Shaping a minibinder against a gene transfer agent protein

The target is a gene transfer agent family protein from Hyphomicrobiales, or possibly one domain of it. Its site combines a polar loop with neighbouring helices that carry aliphatic side chains and glycines. All structures and binding outcomes here are computed predictions, and none comes from an experiment.

Target sequence: MANKNRGEVSFEASGKMWTMKVGTSAMCEIEAATGKSIAEVGQALGDQKTATITLLRAVFWGALQDQHEGTTLKEAGSLMDEVGVQRVGELIGEAFQLAFPQKTAGASDPRKATAA

Starting design, a helical minibinder of 69 residues: SMSEILDLLEFVKENPDDKEKIIAYAEENGFSPEFIREFREFLDTGEDPEAYLEAHLGFWRGLEAGANN

Computed backbone of the complex, before any changes:
């Protein structure tokens, strides 16, 4: 079961519950797969001109590794096809928000991190 | 305005056979080298670039919704 206090986000696919988390394991895997720091990944995902579907898949895949170690990029891609790219975006957005809440600095505008 | 992806999608629909014109448009409007490289691959292989952009738009809409939860 997902626990938001632990930064977990869950979804159902193929008759199974999947749990995502942007924790230390996910960050390491995502950085290795993309060649970007986790901060750069978050900025790239939040910018319409920089996000790619390959980046989206790498992040989705990495977030699954904490509780679903051994899931491959191809399997993650198949889950994306089943769940839908829009829903995957929702899950990733929620997981990043839980891992890196921007409200801790007193400012509540989530768009502060975006470049024009 | 709606989104930069929507603008690019409409440009593709208006210029379906002019790959270099489409890429120049994306470059002039500040799309990243990584985005351009992936998008060019879709254009060069004959894969559906409109479907690629529509998926990207869907992802973006989802990301905003999830970040606001």
């Amino acid at each position: 079961m997902a626990n938001k206090n632990r930064g977990e986000v869950s979804f159902e696919a193929s008759g199974k519950m999947w749990t995502m988390k942007v924790g230390t394991s996910a960050m390491c895997e995502i950085e290795a797969a993309t060649g970007k720091s986790i901060a750069e990944v978050g900025q790239a995902l939040g910018d319409q001109k920089t996000a790619t579907i390959t980046l989206l898949r790498a992040v989705f895949w990495g977030a699954l590794q904490d509780q679903h170690e051994g899931t491959t990029l191809k399997e993650a891609g198949s889950l994306m096809d089943e769940v839908g790219v829009q829903r995957v975006g929702e899950l990733i957005g929620e997981a990043f928000q839980l891992a890196f809440p921007q409200k801790t600095a007193g400012a509540s505008d989530p768009r502060k991190a975006t470049a024009a | 305005s709606m989104s930069e992806i929507l603008d690019l999608l409409e440009f593709v629909k208006e210029n379906p056979d002019d790959k270099e014109k489409i890429i120049a448009y994306a470059e002039e409007n500040g799309f990243s080298p990584e985005f351009i490289r992936e998008f060019r691959e879709f254009l060069d292989t004959g894969e559906d670039p409109e479907a690629y952009l529509e998926a990207h738009l869907g992802f973006w809409r989802g990301l905003e919704a999830g970040a606001n939860n």

The binder's first three helices and a connecting loop gather around target residues Q48 to T54, while its fourth helix reaches across to target L45 and the helix bearing G89 and G93. Each round starts from the best design so far, and its changes are kept only if the variant ranks higher.

Round 1 makes A55I and G62Q in the fourth helix. Binder A55 grazes target I53 and V85, and G62 shares a backbone hydrogen bond with target E90. The variant ranks far lower. No reliable complex is modelled, so the cause is uncertain, but the close approach at binder position 62 may leave no room for a side chain.

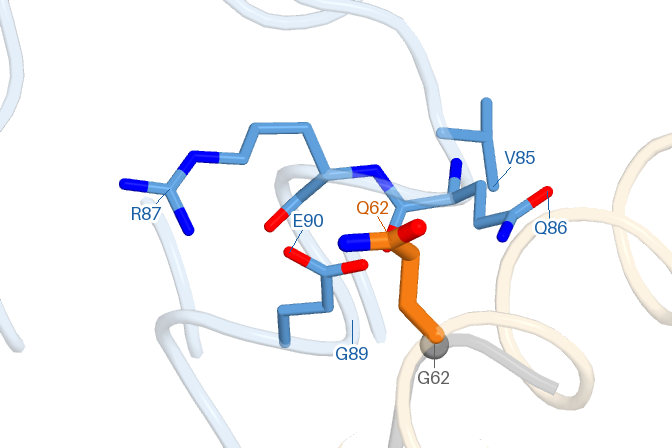
G62Q overlaid on the earlier pose near target Q86, G89 and E90, with the old side chain gray, the new one orange and target residues blue. Here and below, any dashes link polar atoms that lie close in one sampled model; the description keeps to bonds found in a majority of the models.

Round 2 pairs E4W with H56L. Binder E4 bonds through its backbone to target Q48 and rests against K49, while binder H56 touches target Q48 and A51 and hydrogen bonds to the A51 backbone. Predicted binding is reduced. The tryptophan keeps the glutamate's contacts, but the leucine lies against target A51, T52 and L56 in a shifted pose. Losing the histidine's hydrogen bond is a plausible cost.

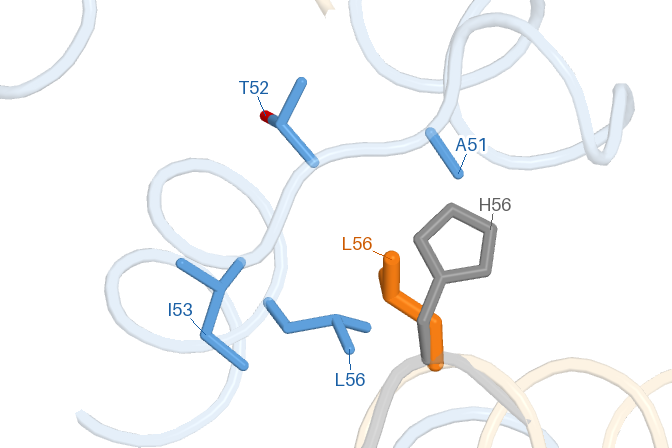
H56L among target A51, T52, I53 and L56, with the old binder overlaid on the new pose.

Round 3 tries S32T and G66K. Binder S32, in a loop, hydrogen bonds to the backbone of target K49 and touches T50; binder G66 only skims target E90, G93 and E94. Predicted binding is essentially unchanged. Threonine, which also has a hydroxyl, preserves the serine's contacts. The lysine reaches target G93 and E94, but the backbone bond from binder G62 disappears, perhaps offsetting that gain.

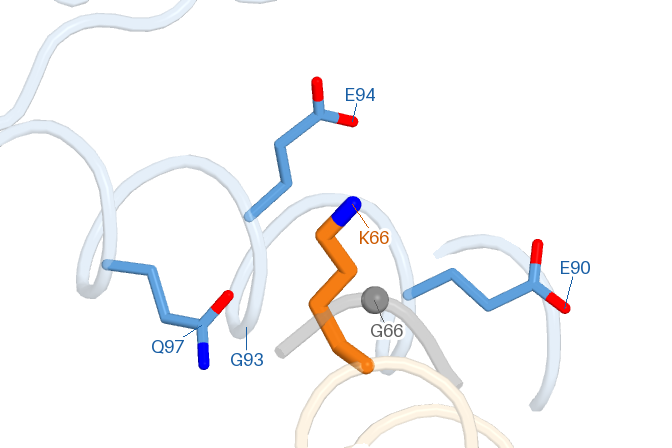
G66K beside target E90, G93, E94 and Q97.

Round 4 brings E4D and F31I, replacing two binder residues that lean on target K49. The variant ranks about level. Both new side chains still meet that lysine, and the aspartate forms a salt bridge with it, an interaction that often yields little when water competes for the charges.

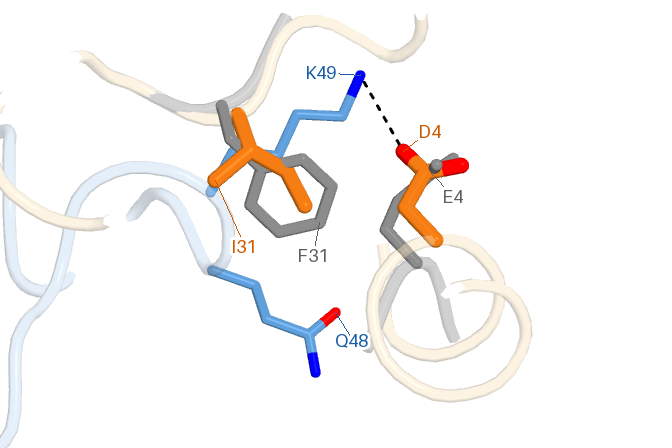
E4D and F31I around target Q48 and K49.

In round 5, E4L replaces the glutamate beside target Q48 and K49, and G62V replaces the glycine bonded to target E90. The result is a far poorer predicted binder, with no dependable placement on the target. As in round 1, crowding at binder position 62 is a likely cause.

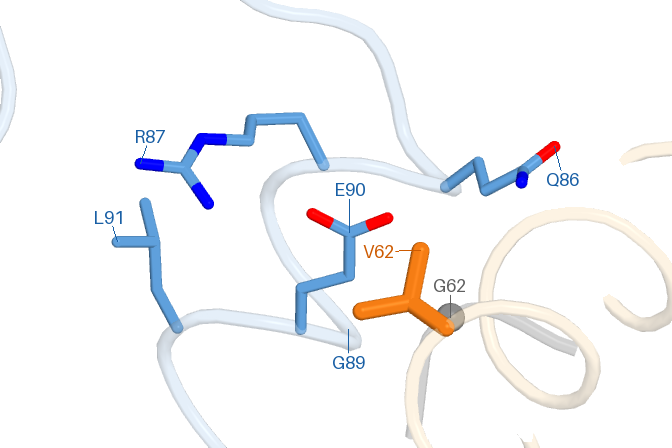
G62V overlaid on the earlier pose near target Q86, G89 and E90.

Round 6 combines E38L and G66P. Binder E38, in the third helix, touches target T52 and hydrogen bonds to the backbone of I53 and T54 and to the T54 side chain; binder G66 makes little contact. Predicted binding is sharply reduced, and no convincing complex emerges. Leucine cannot accept those hydrogen bonds and proline may distort the fourth helix, so either could be responsible.

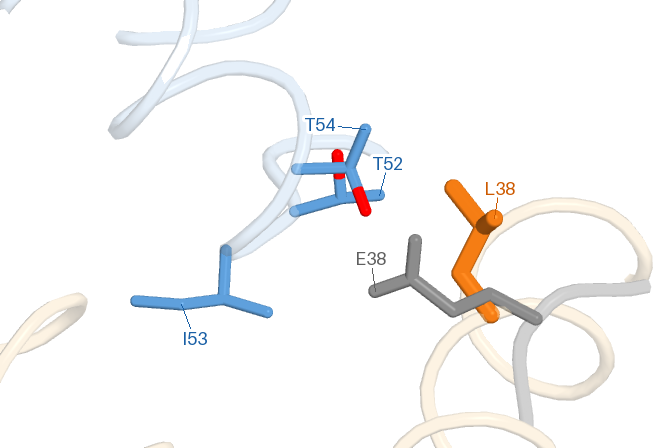
E38L beside target T52, I53 and T54.

Round 7 makes A55L and L63Y. Binder A55 scarcely reaches target I53 and V85, whereas binder L63 sits against target L45, I92 and G93. The variant ranks higher, and both changes are carried forward. The new leucine meets target V85, and the tyrosine adds target G46 and G89 to its predecessor's contacts. Glycines leave flat patches that suit an aromatic ring, so fuller packing at either position may explain the gain.

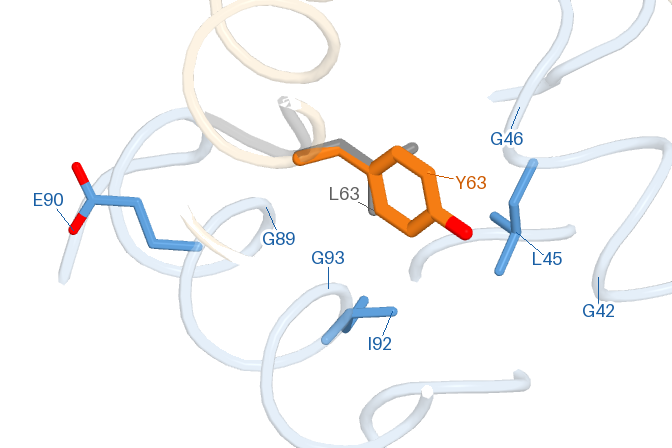
L63Y among target L45, G46, G89, I92 and G93.

Round 8 introduces F35H and F59K. Binder F35 touches target K49, and binder F59 nestles among target L45, L56 and G89. This design ranks far lower and cannot be placed with confidence. Putting a charge into a hydrophobic patch is probably costly, though the histidine may contribute.

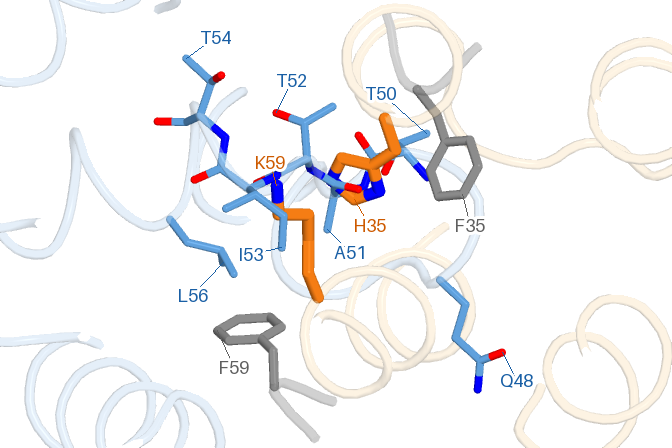
F59K and F35H overlaid on the earlier pose near target Q48, A51, I53 and L56.

Round 9 tests I5T and L55P, where binder I5 lies against target Q48 and binder L55 against target V85. Predicted binding is reduced. The threonine gains a hydrogen bond to target Q48 and the proline still touches V85, but binder F35 and E38 lose some packing. Proline lacks a backbone NH and may unsettle the fourth helix.

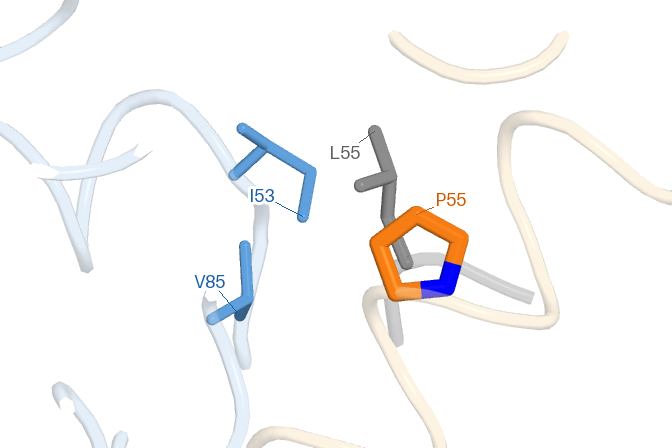
L55P beside target I53 and V85.

Round 10 makes G30E, at a loop residue that brushes target K49, and E38Q, at the glutamate bonded to target I53 and T54. The variant is a poorer predicted binder. Binder E30 adds no real contact, and the glutamine bonds to the side chains of target T52 and T54 but loses the backbone bonds. A neutral amide probably suits those backbone NH groups less well than a carboxylate.

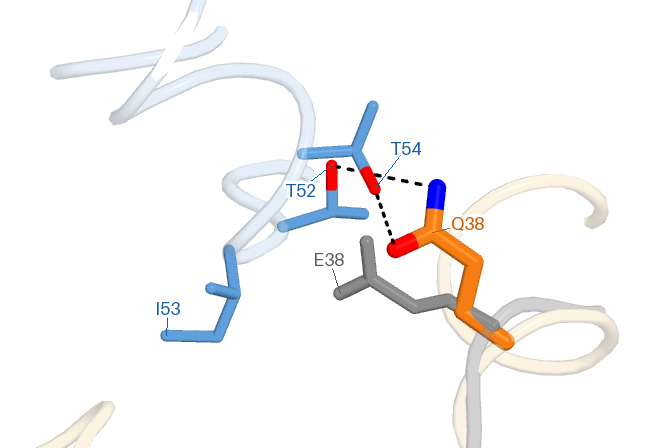
E38Q beside target T52, I53 and T54.

Round 11 lengthens two amides with N29Q and N69Q. Binder N29 bonds through its backbone to target K49, and the binder's terminal N69 has no lasting contact. Predicted binding is improved, so both changes stay. Binder Q29 keeps the backbone bond, while Q69 reaches target E94. The extra reach may help, although so modest a contact hardly explains the result.

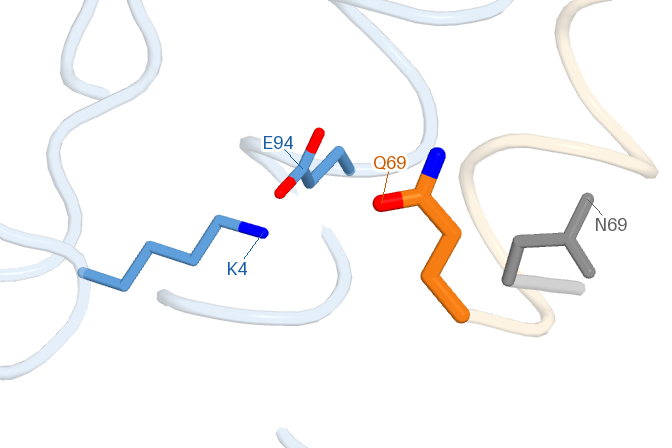
N69Q with target K4 and E94.

Round 12 pairs M2L with E38D. Binder M2 is at the fringe of target Q48, and binder E38 holds the target's T52 to T54 segment. The variant ranks lower. The leucine remains peripheral, while the aspartate loses the bond to the target T54 backbone and the packing against I53. It keeps the charge but appears too short.

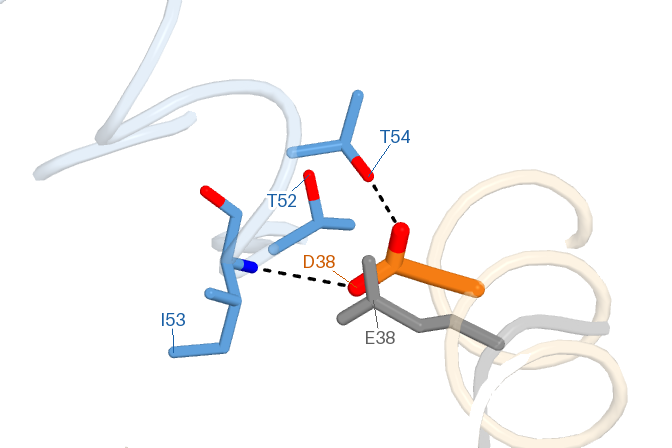
E38D beside target T52, I53 and T54.

Round 13 applies E38D at that same segment together with A65R, where the alanine lightly touches target E90. Predicted binding is again reduced. The arginine forms a salt bridge with target E90, but the aspartate makes none of the glutamate's bonds to the target backbone. Two declines with different partners point toward the shortened acid.

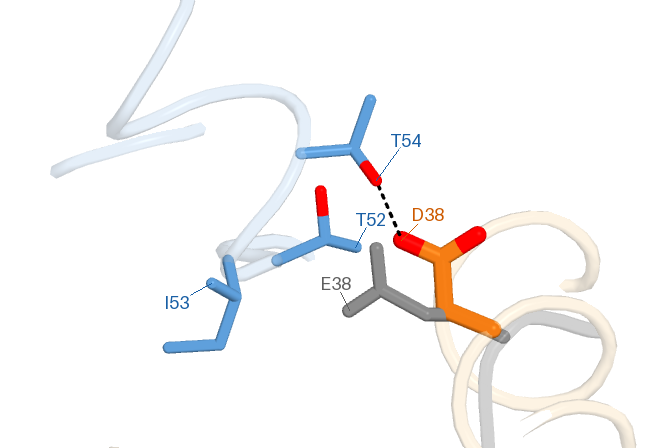
E38D with target T52, I53 and T54.

Round 14 makes E34G and F59Y. Binder E34 forms a salt bridge with target K36, and binder F59 now contacts target L56 and G89. The variant is a better predicted binder and becomes the best design so far. The salt bridge is gone, but the tyrosine keeps the ring's contacts, touches target L45 and hydrogen bonds to its backbone. A hydroxyl satisfying a carbonyl beside the hydrophobic patch is a likely benefit, though the glycine's part cannot be separated.

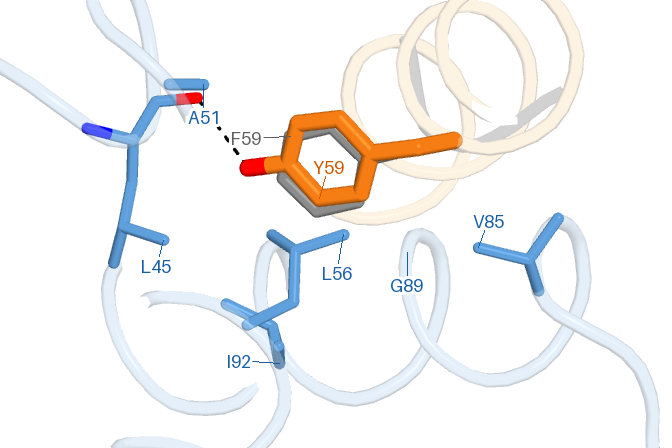
F59Y among target L45, L56, G89 and I92.

Round 15 combines Y59F, removing the hydroxyl bonded to target L45, with G62V, opposite target E90. The design ranks far lower. The pose shifts, with the valine against target E90, G93 and E94, and binder Y63 leaves target L45, G46 and G89. Since earlier designs accommodate the phenylalanine, the valine probably does most of the damage by displacing the helix.

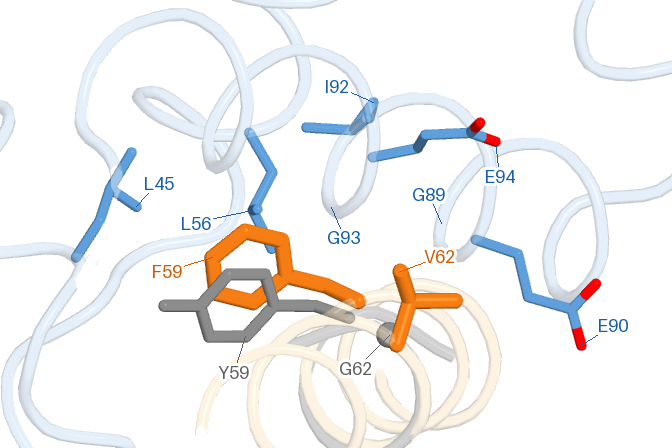
Y59F and G62V near target L45, G89, E90 and G93, with the old binder overlaid on the new pose.

Round 16 tries I5L, at a residue resting on target Q48, and G66K, at the glycine skirting target E90, G93 and E94. The ranking hardly moves. The leucine preserves the isoleucine's contacts, and the lysine lies along those helix residues while binder G62 again loses its backbone bond. As in round 3, gains and losses seem to balance.

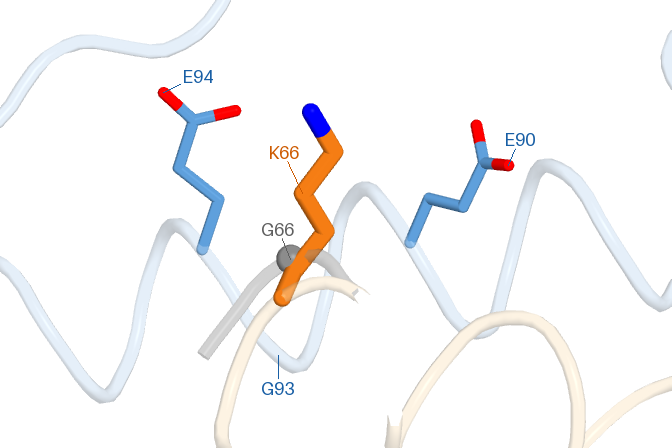
G66K beside target E90, G93 and E94.

Round 17 replaces two acids through E4R, next to target Q48 and K49, and E38A, at the bonds to target I53 and T54. Predicted binding is greatly reduced. The arginine puts a positive charge near target K49, and the alanine retains only a faint contact with T52. Repulsion and lost hydrogen bonds may both contribute.

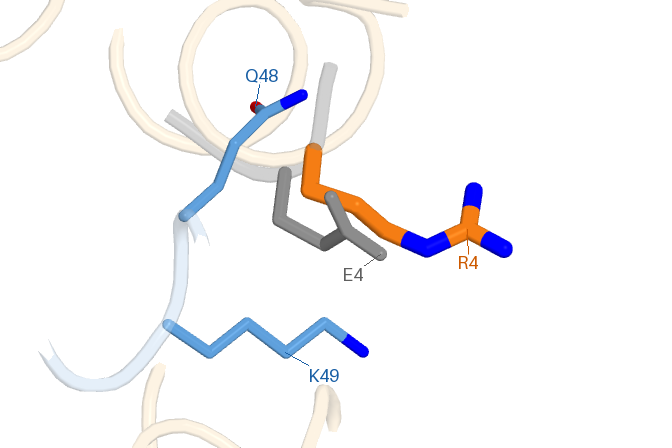
E4R beside target Q48 and K49.

Round 18 makes E4D and W60T. Binder E4 touches target Q48 and K49, and binder W60 covers target G46 and Q48. The variant ranks lower. The aspartate keeps the glutamate's contacts, whereas the threonine reaches only target Q48. Because E4D is tolerated in round 4, loss of the broad indole ring is the likelier cause.

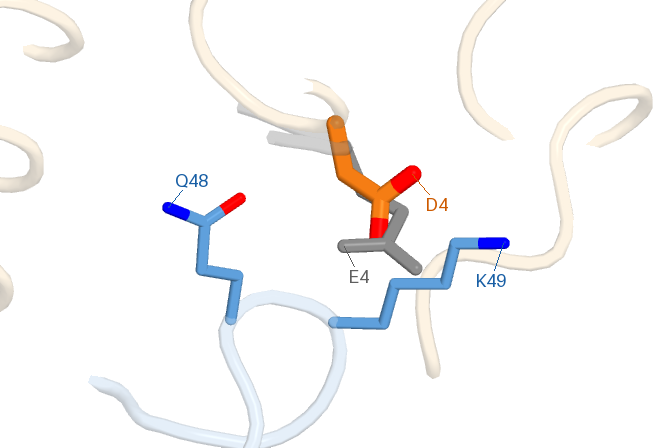
E4D beside target Q48 and K49.

The best design overall comes from round 14 and carries N29Q, E34G, A55L, F59Y, L63Y and N69Q. It ranks far higher than the start, and its interface is predicted with confidence.

Final sequence: SMSEILDLLEFVKENPDDKEKIIAYAEEQGFSPGFIREFREFLDTGEDPEAYLELHLGYWRGYEAGANQ

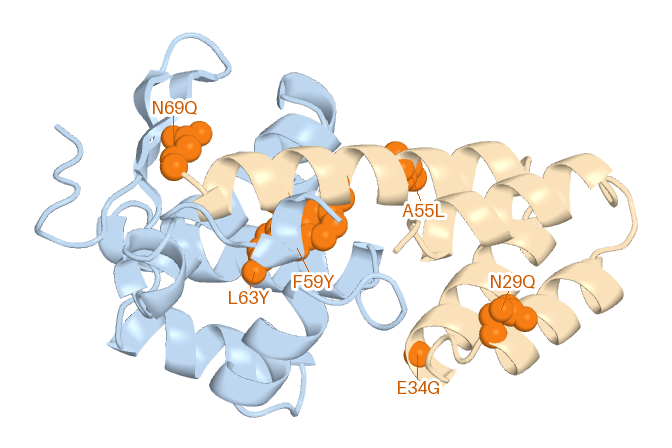
The whole final complex, with the target pale blue, the binder pale orange and the side chains that differ from the start as orange spheres.

Because the changes come in pairs, preferences at single positions remain inferences. The predictions favor a binder helix that lays large side chains over the target's aliphatic and glycine-rich surface: leucine at 55 against target V85, tyrosine at 59 bonded to the target L45 backbone, tryptophan at 60 over target G46 and Q48, and tyrosine at 63 spanning target L45, G89 and G93. They also favor glycine at binder position 62, where the helices come close, and glutamate at 38, with the charge and length to engage the backbone of target I53 and T54.

Around target Q48 and K49, binder positions 4, 5, 31 and 32 tolerate conservative changes, and salt bridges at the rim appear to matter little. The lower-ranking designs argue against a side chain at binder position 62, a shorter or neutral residue at 38, a charge at 59, proline in the fourth helix, loss of the rings at 56 and 60, and a positive charge beside target K49.